# A nanobody against a Thermosipho tRNA synthetase RNA-binding protein

Target, the RNA-binding protein or one domain of it: MRLDKFLKETRIIKRRTIAQQLAKNGKIIRNNIALKPASEIRSGDELELFLRSRFLKIRVLSEKEYEVIEEKKIWGG

Binder, the starting 115-residue nanobody: QLQLVESGGGLVQAGGSMRLSCAASRNIEMMQLGWHRQAPGKQRELVAKIFFEFPFYADSVKGRFTISRDNTKNTVYLQMNSLKVEDTAVYYCAAIDLRPGEWYWGQGTQVTVSS

Here is the predicted structure of the unmutated complex.
């Protein structure tokens, strides 16, 4: 599945255009490599997501499921 | 080709403070930057890393060390407070160009904390 579609379908990122923008800006990392919007996501992948107000590390379980490994907030909320 | 040059190391008393700087030879905005250290007889270990606005620290330095970056100067910093003798090491600046995932290292700067 495409990275940008995965992020939208799992509701990690509400809008696909925002998911595409984050990936284009190097904010989504797998194994120290910045992914592209069209990058293929597979079960077992660990992704680091540098979101607007938080950091999220996840493990991909399926095309629509993930588990949170680590979360870190930067702002007061 | 990325060159990293550390500065700011030296001798400091326990409880003191020191600021390390690392100048990069080109734009670092899209890079993960960090500081590693190697004490005598030990393996090199991560001290702190930063990607965009998100710093991460080794447990041994949390609350005492602060990593920061200035993209306009292509520079990354490590502010070290409440220094301990066990912080004595050669400190290396490191960068990962996440496209294609290649590591770059500086030559190191010695930090010596005396009791």
């Amino acid at each position: 599945m495409r990275l940008d579609k995965f992020l939208k379908e799992t509701r990690i990122i509400k809008r696909r255009t925002i998911a595409q923008q984050l990936a284009k800006n190097g904010k989504i990392i797998r194994n120290n490599i910045a992914l592209k919007p069209a990058s293929e996501i597979r079960s077992g992948d660990e992704l680091e997501l540098f979101l607007r107000s938080r950091f999220l590390k996840i493990r991909v379980l399926s095309e629509k499921e993930y588990e949170v490994i680590e979360e870190k907030k930067i702002w007061g909320g | 080709q990325l060159q990293l040059v550390e500065s700011g190391g030296g001798l400091v008393q326990a409880g003191g403070s020191m600021r390390l700087s690392c100048a990069a030879s080109r734009n670092i905005e899209m890079m993960q930057l960090g500081w590693h250290r190697q004490a005598p007889g030990k393996q090199r270990e991560l001290v702190a890393k930063i990607f965009f606005e998100f710093p991460f620290y080794a447990d041994s330095v949390k609350g005492r060390f602060t990593i920061s970056r200035d993209n306009t100067k292509n520079t990354v910093y490590l502010q070290m407070n409440s220094l301990k003798v066990e912080d004595t090491a050669v400190y290396y600046c490191a960068a990962i160009d996440l496209r294609p995932g290649e590591w770059y290292w500086g030559q190191g700067t010695q930090v010596t904390v005396s009791s």

Numbering is sequential along each chain and follows no antibody scheme. All structures and binding outcomes here were predicted by computation, and none came from an assay.

The site spanned a helix end, strands and loops. The binder's CDR2 laid aromatic side chains against target K27, I29, F50 and F55. CDR3 met the target loop carrying N32 and A34, while CDR1 touched the helix at target N25.

## The CDR2 aromatic patch

In trial 1, binding with F54->Y was predicted to hold. Both rings rested against target F50, R54, F55 and I74, and tyrosine added hydrogen bonds to the backbone of target L51 and R54. These may only have repaid the cost of taking a hydroxyl out of water. Binder F54 stayed.

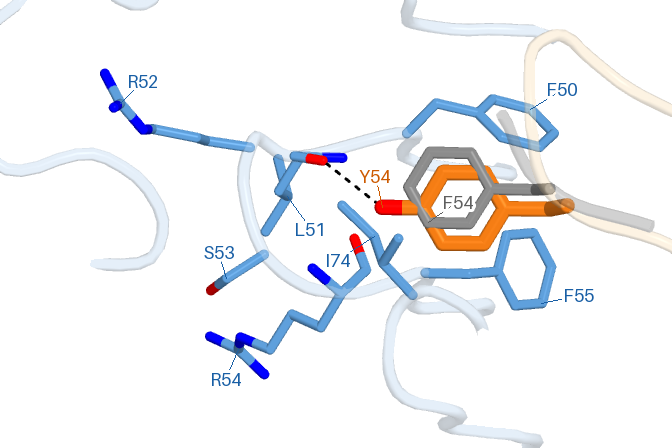
F54->Y, with the old side chain in gray, the new one in orange, and target residues including F50, L51, R54 and F55 in blue. Only one of the repeated predictions is pictured each time, with dashes for its possible hydrogen bonds; a bond that most other predictions lack is treated as absent in the text.

Trial 2 tested F54->D, and the computed verdict was destabilizing for binding. The variant could not be placed reliably on the target. A short, charged side chain was probably a poor substitute for a ring lying against target F50, F55 and I74.

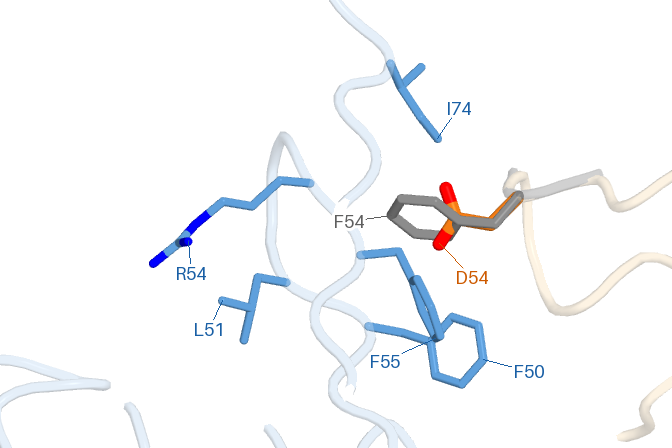
F54->D, laid onto the earlier design's pose, beside target F50, F55 and I74.

## The CDR1 contacts

If Q32->K was made, as in trial 3, the binder was predicted to bind better. Glutamine had only grazed target N32, whereas lysine hydrogen-bonded to it and formed a salt bridge with target E48. Its long, positively charged side chain apparently suited this acidic neighbor. The variant became the best design so far.

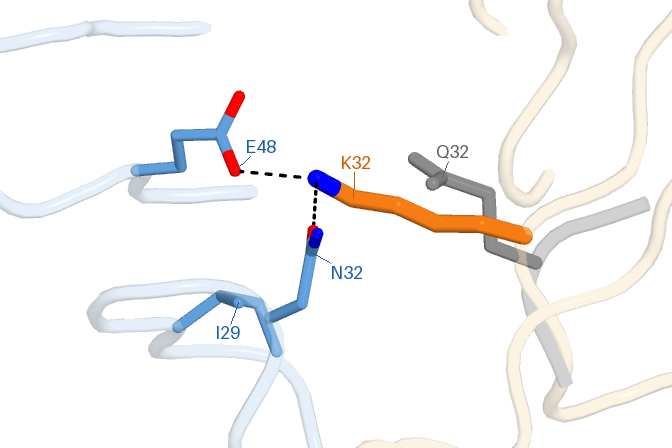
Q32->K beside target I29, N32 and E48.

For M30->Y in trial 4, the computation gave essentially unaltered binding. Methionine had leaned on target N25, which tyrosine scarcely reached, suggesting that this contact mattered little. Binder M30 was kept.

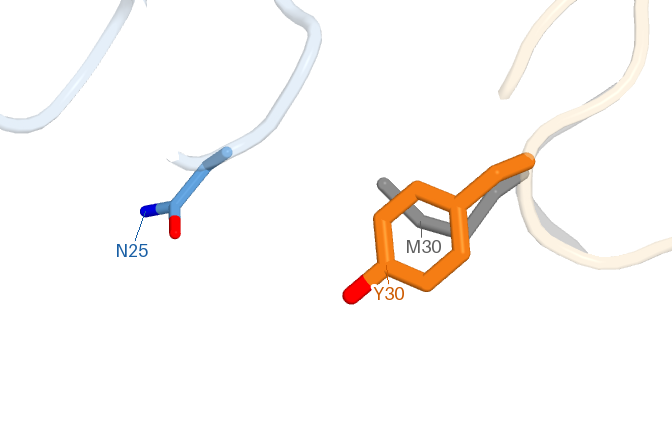
M30->Y beside target N25.

## CDR3 and the target loop

Carrying L98->F, the binder of trial 5 was expected to attach less firmly. Phenylalanine kept leucine's contacts with target I29 and N32 but lost the backbone-to-backbone hydrogen bond with target A34. Elsewhere, binder F52 replaced F56 against target F50, and binder E53 left target I74. The larger ring may have shifted the whole binder, and it was not kept.

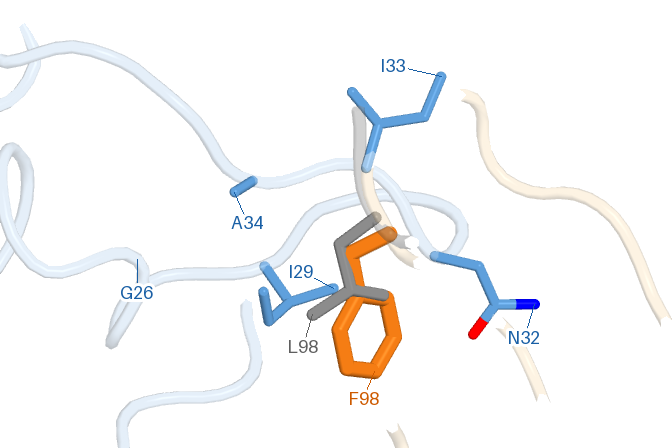
L98->F beside target I29, N32 and A34.

In trial 6, binding with I96->Q was predicted to worsen sharply. Isoleucine had sat against target N32, and no dependable pose emerged for the variant. Although its target neighbor was polar, this position seemed to need a branched, nonpolar side chain, perhaps also to support CDR3.

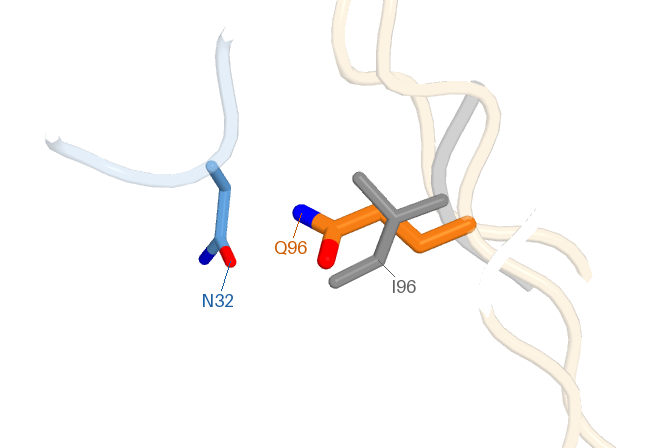
I96->Q beside target N32.

## The margins of the CDR2 patch

Trial 7 introduced E53->L, with a computed verdict of neutral for binding. Glutamate had lain against target I74, while leucine only brushed it. The added hydrophobicity apparently found little surface to cover, and binder E53 remained.

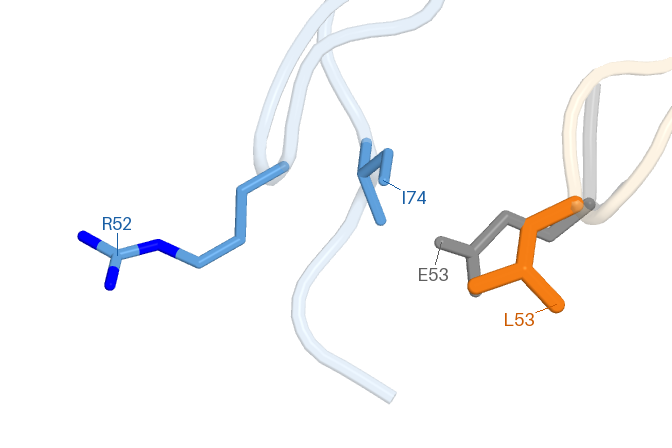
E53->L beside target R52 and I74.

With F52->Q made in trial 8, the binder was predicted to bind about equally well. Ring packing against target K27 gave way to a hydrogen bond with the same residue, and binder E53 lost contact with target I74. Gains and losses plausibly balanced, and binder F52 was retained.

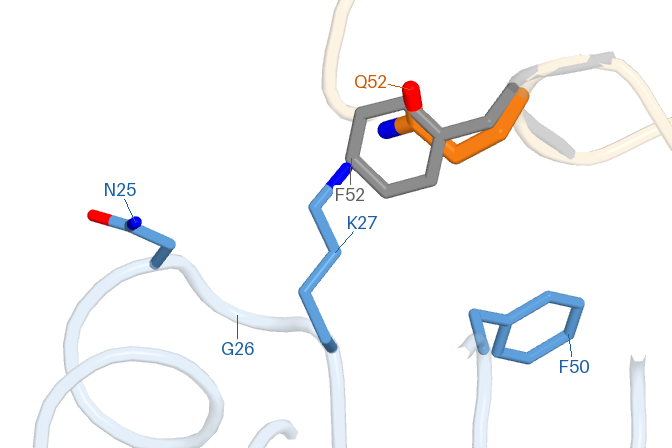
F52->Q beside target G26, K27 and F50.

## Around target I29, E48 and F50

For K32->F in trial 9, the computation gave far weaker binding. Lysine had bonded to target N32 and E48, whereas the variant had no trustworthy pose. A phenyl ring could supply neither the hydrogen bond nor the charge, and its bulk may have added a penalty.

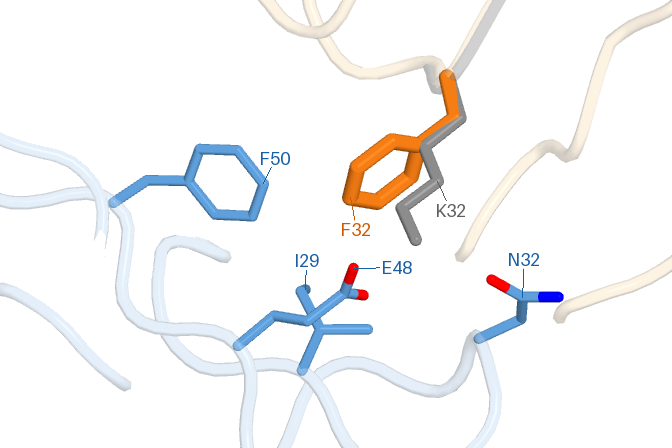
K32->F, laid onto the earlier design's pose, beside target I29, N32, E48 and F50.

Carrying F51->V, the binder of trial 10 was expected to attach far more firmly. Phenylalanine had touched target I29 and F50, and valine kept only F50. Binder R99 also lost its packing against target A34. However, binder M30, K32 and F52 gained contacts with target G26, I29 and F50, respectively. The smaller side chain probably let its neighbors settle closer. This variant, which also carried Q32->K, became the best design so far.

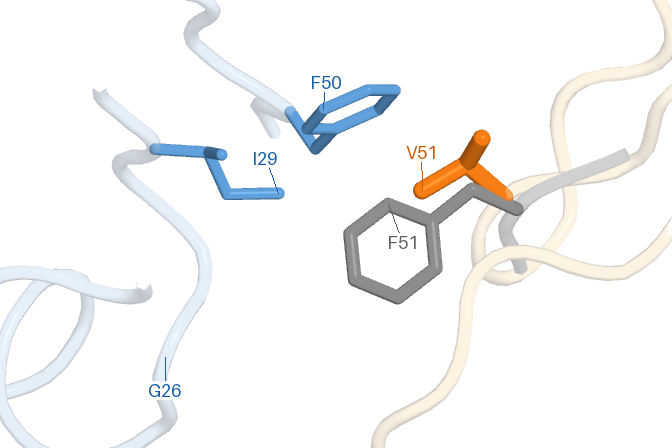
F51->V beside target G26, I29 and F50.

In trial 11, binding with the reversal K32->Q was predicted to worsen. Lysine's packing against target I29, hydrogen bond to N32 and salt bridge with E48 dwindled to a glancing contact with N32. Binder M30 left target G26, although binder R99 gained a hydrogen bond to the backbone of target A23. Lysine thus remained preferable alongside binder V51.

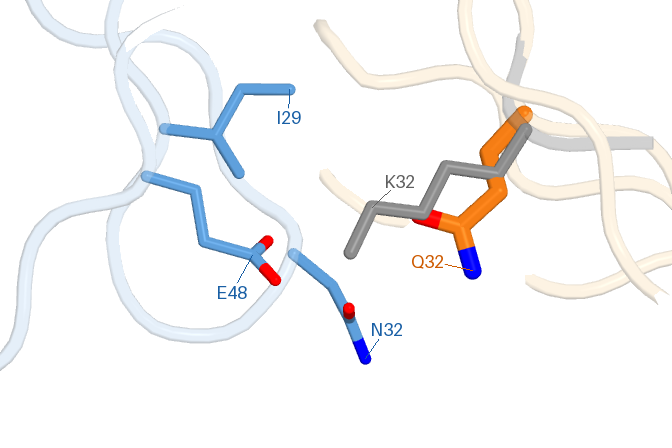
K32->Q beside target I29, N32 and E48.

Trial 12 tested L98->Y, and the computed verdict was strongly destabilizing for binding. Tyrosine preserved leucine's contacts with target I29 and N32 and the backbone bond with A34, and binder R99 regained target A34. Binder K32, however, lost both target I29 and the salt bridge with E48. Both rings tried at binder position 98 disturbed contacts elsewhere, which pointed to bulk as their shared problem.

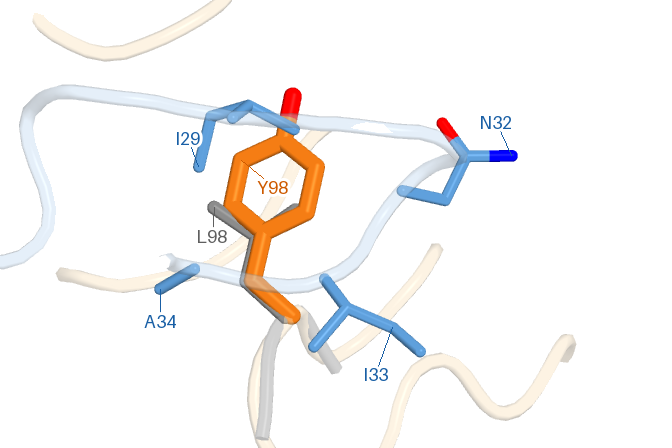
L98->Y beside target I29, N32, I33 and A34.

If K32->M was made, as in trial 13, the binder was predicted to bind worse. Methionine lost lysine's contacts with target I29 and E48 and only skimmed N32, while binder R99 regained target A34. Since methionine is also long and flexible, lysine's advantage probably lay in its charged tip.

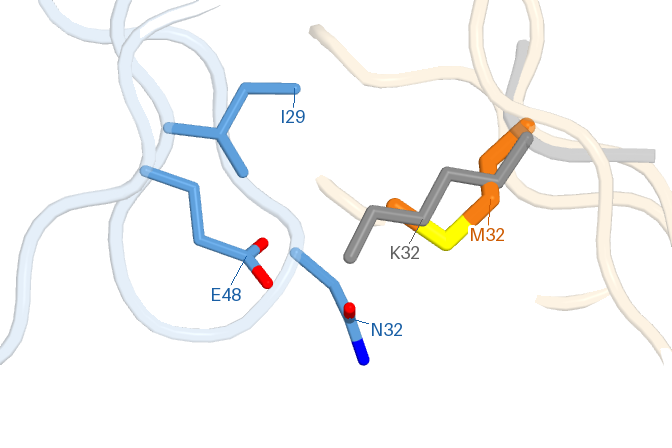
K32->M beside target I29, N32 and E48.

## Nonpolar side chains of CDR3 and CDR2

For W103->F in trial 14, computed binding was essentially unaltered. Either ring made only marginal contact with target N32, so little seemed to depend on its size. Binder W103 stayed.

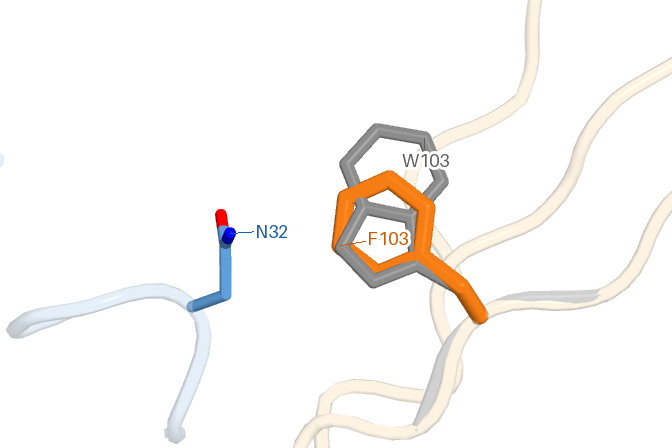
W103->F beside target N32.

Carrying V51->W, the binder of trial 15 was expected to attach far less firmly. Tryptophan touched target F50 as valine had, but binder F56 lost its contact there. That loss alone hardly explained so large an effect, though crowding would fit valine's advantage over both phenylalanine and tryptophan.

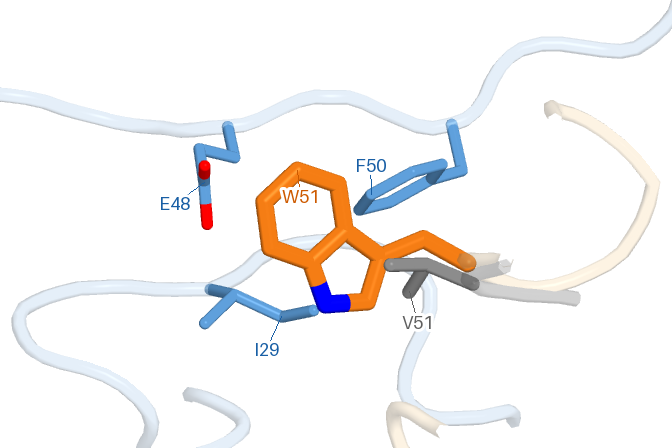
V51->W beside target I29, E48 and F50.

In trial 16, binding with L98->V was predicted to hold. Valine kept the contacts with target I29 and N32 and the backbone bond with A34. It also packed against A34, while binder F52 reached target G26. A smaller aliphatic residue appeared acceptable, but the extra contacts brought no clear gain, and binder L98 remained.

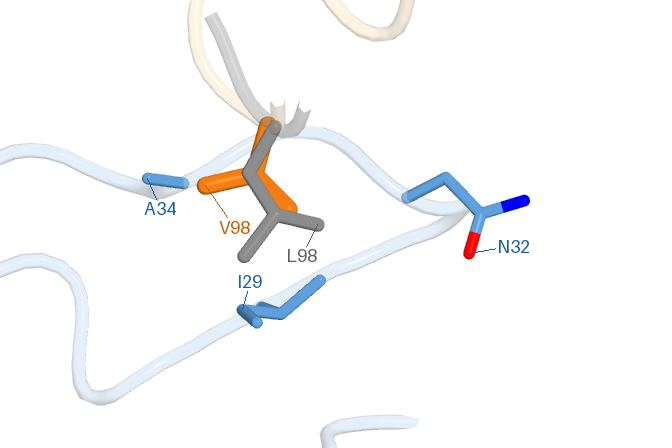
L98->V beside target I29, N32 and A34.

## The whole interface

The best design overall was that of trial 10. It combined Q32->K with F51->V and was predicted to bind far better than the starting nanobody.

Final binder: QLQLVESGGGLVQAGGSMRLSCAASRNIEMMKLGWHRQAPGKQRELVAKIVFEFPFYADSVKGRFTISRDNTKNTVYLQMNSLKVEDTAVYYCAAIDLRPGEWYWGQGTQVTVSS

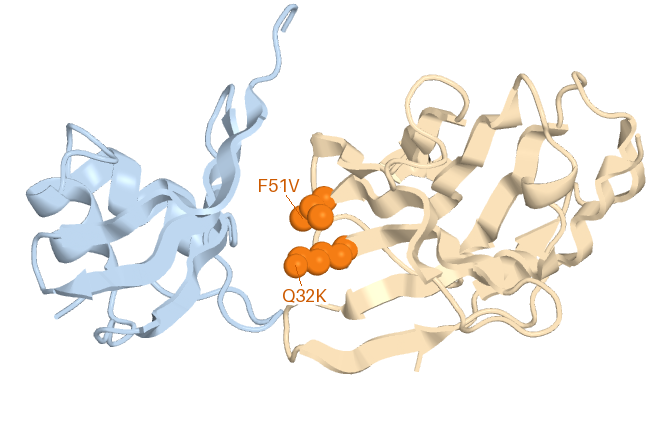
The final complex, with the target in pale blue, the binder in pale orange, and the side chains from Q32->K and F51->V as orange spheres.

The predictions favored a binder with lysine at position 32, reaching target E48 and N32, and compact valine at 51, against target F50. They also favored phenylalanine or tyrosine at binder position 54, isoleucine at 96, and leucine or valine at 98, with its backbone bonded to target A34. Binder P55, F56 and R99 made further contacts but were never varied, while positions 30, 52, 53 and 103 each tolerated the one change tried.

The substitutions to avoid, by these predictions, were uncharged residues at binder position 32, aspartate at 54, glutamine at 96, and aromatic rings at 51 or 98, where bulk appeared to cost other residues their contacts with the target.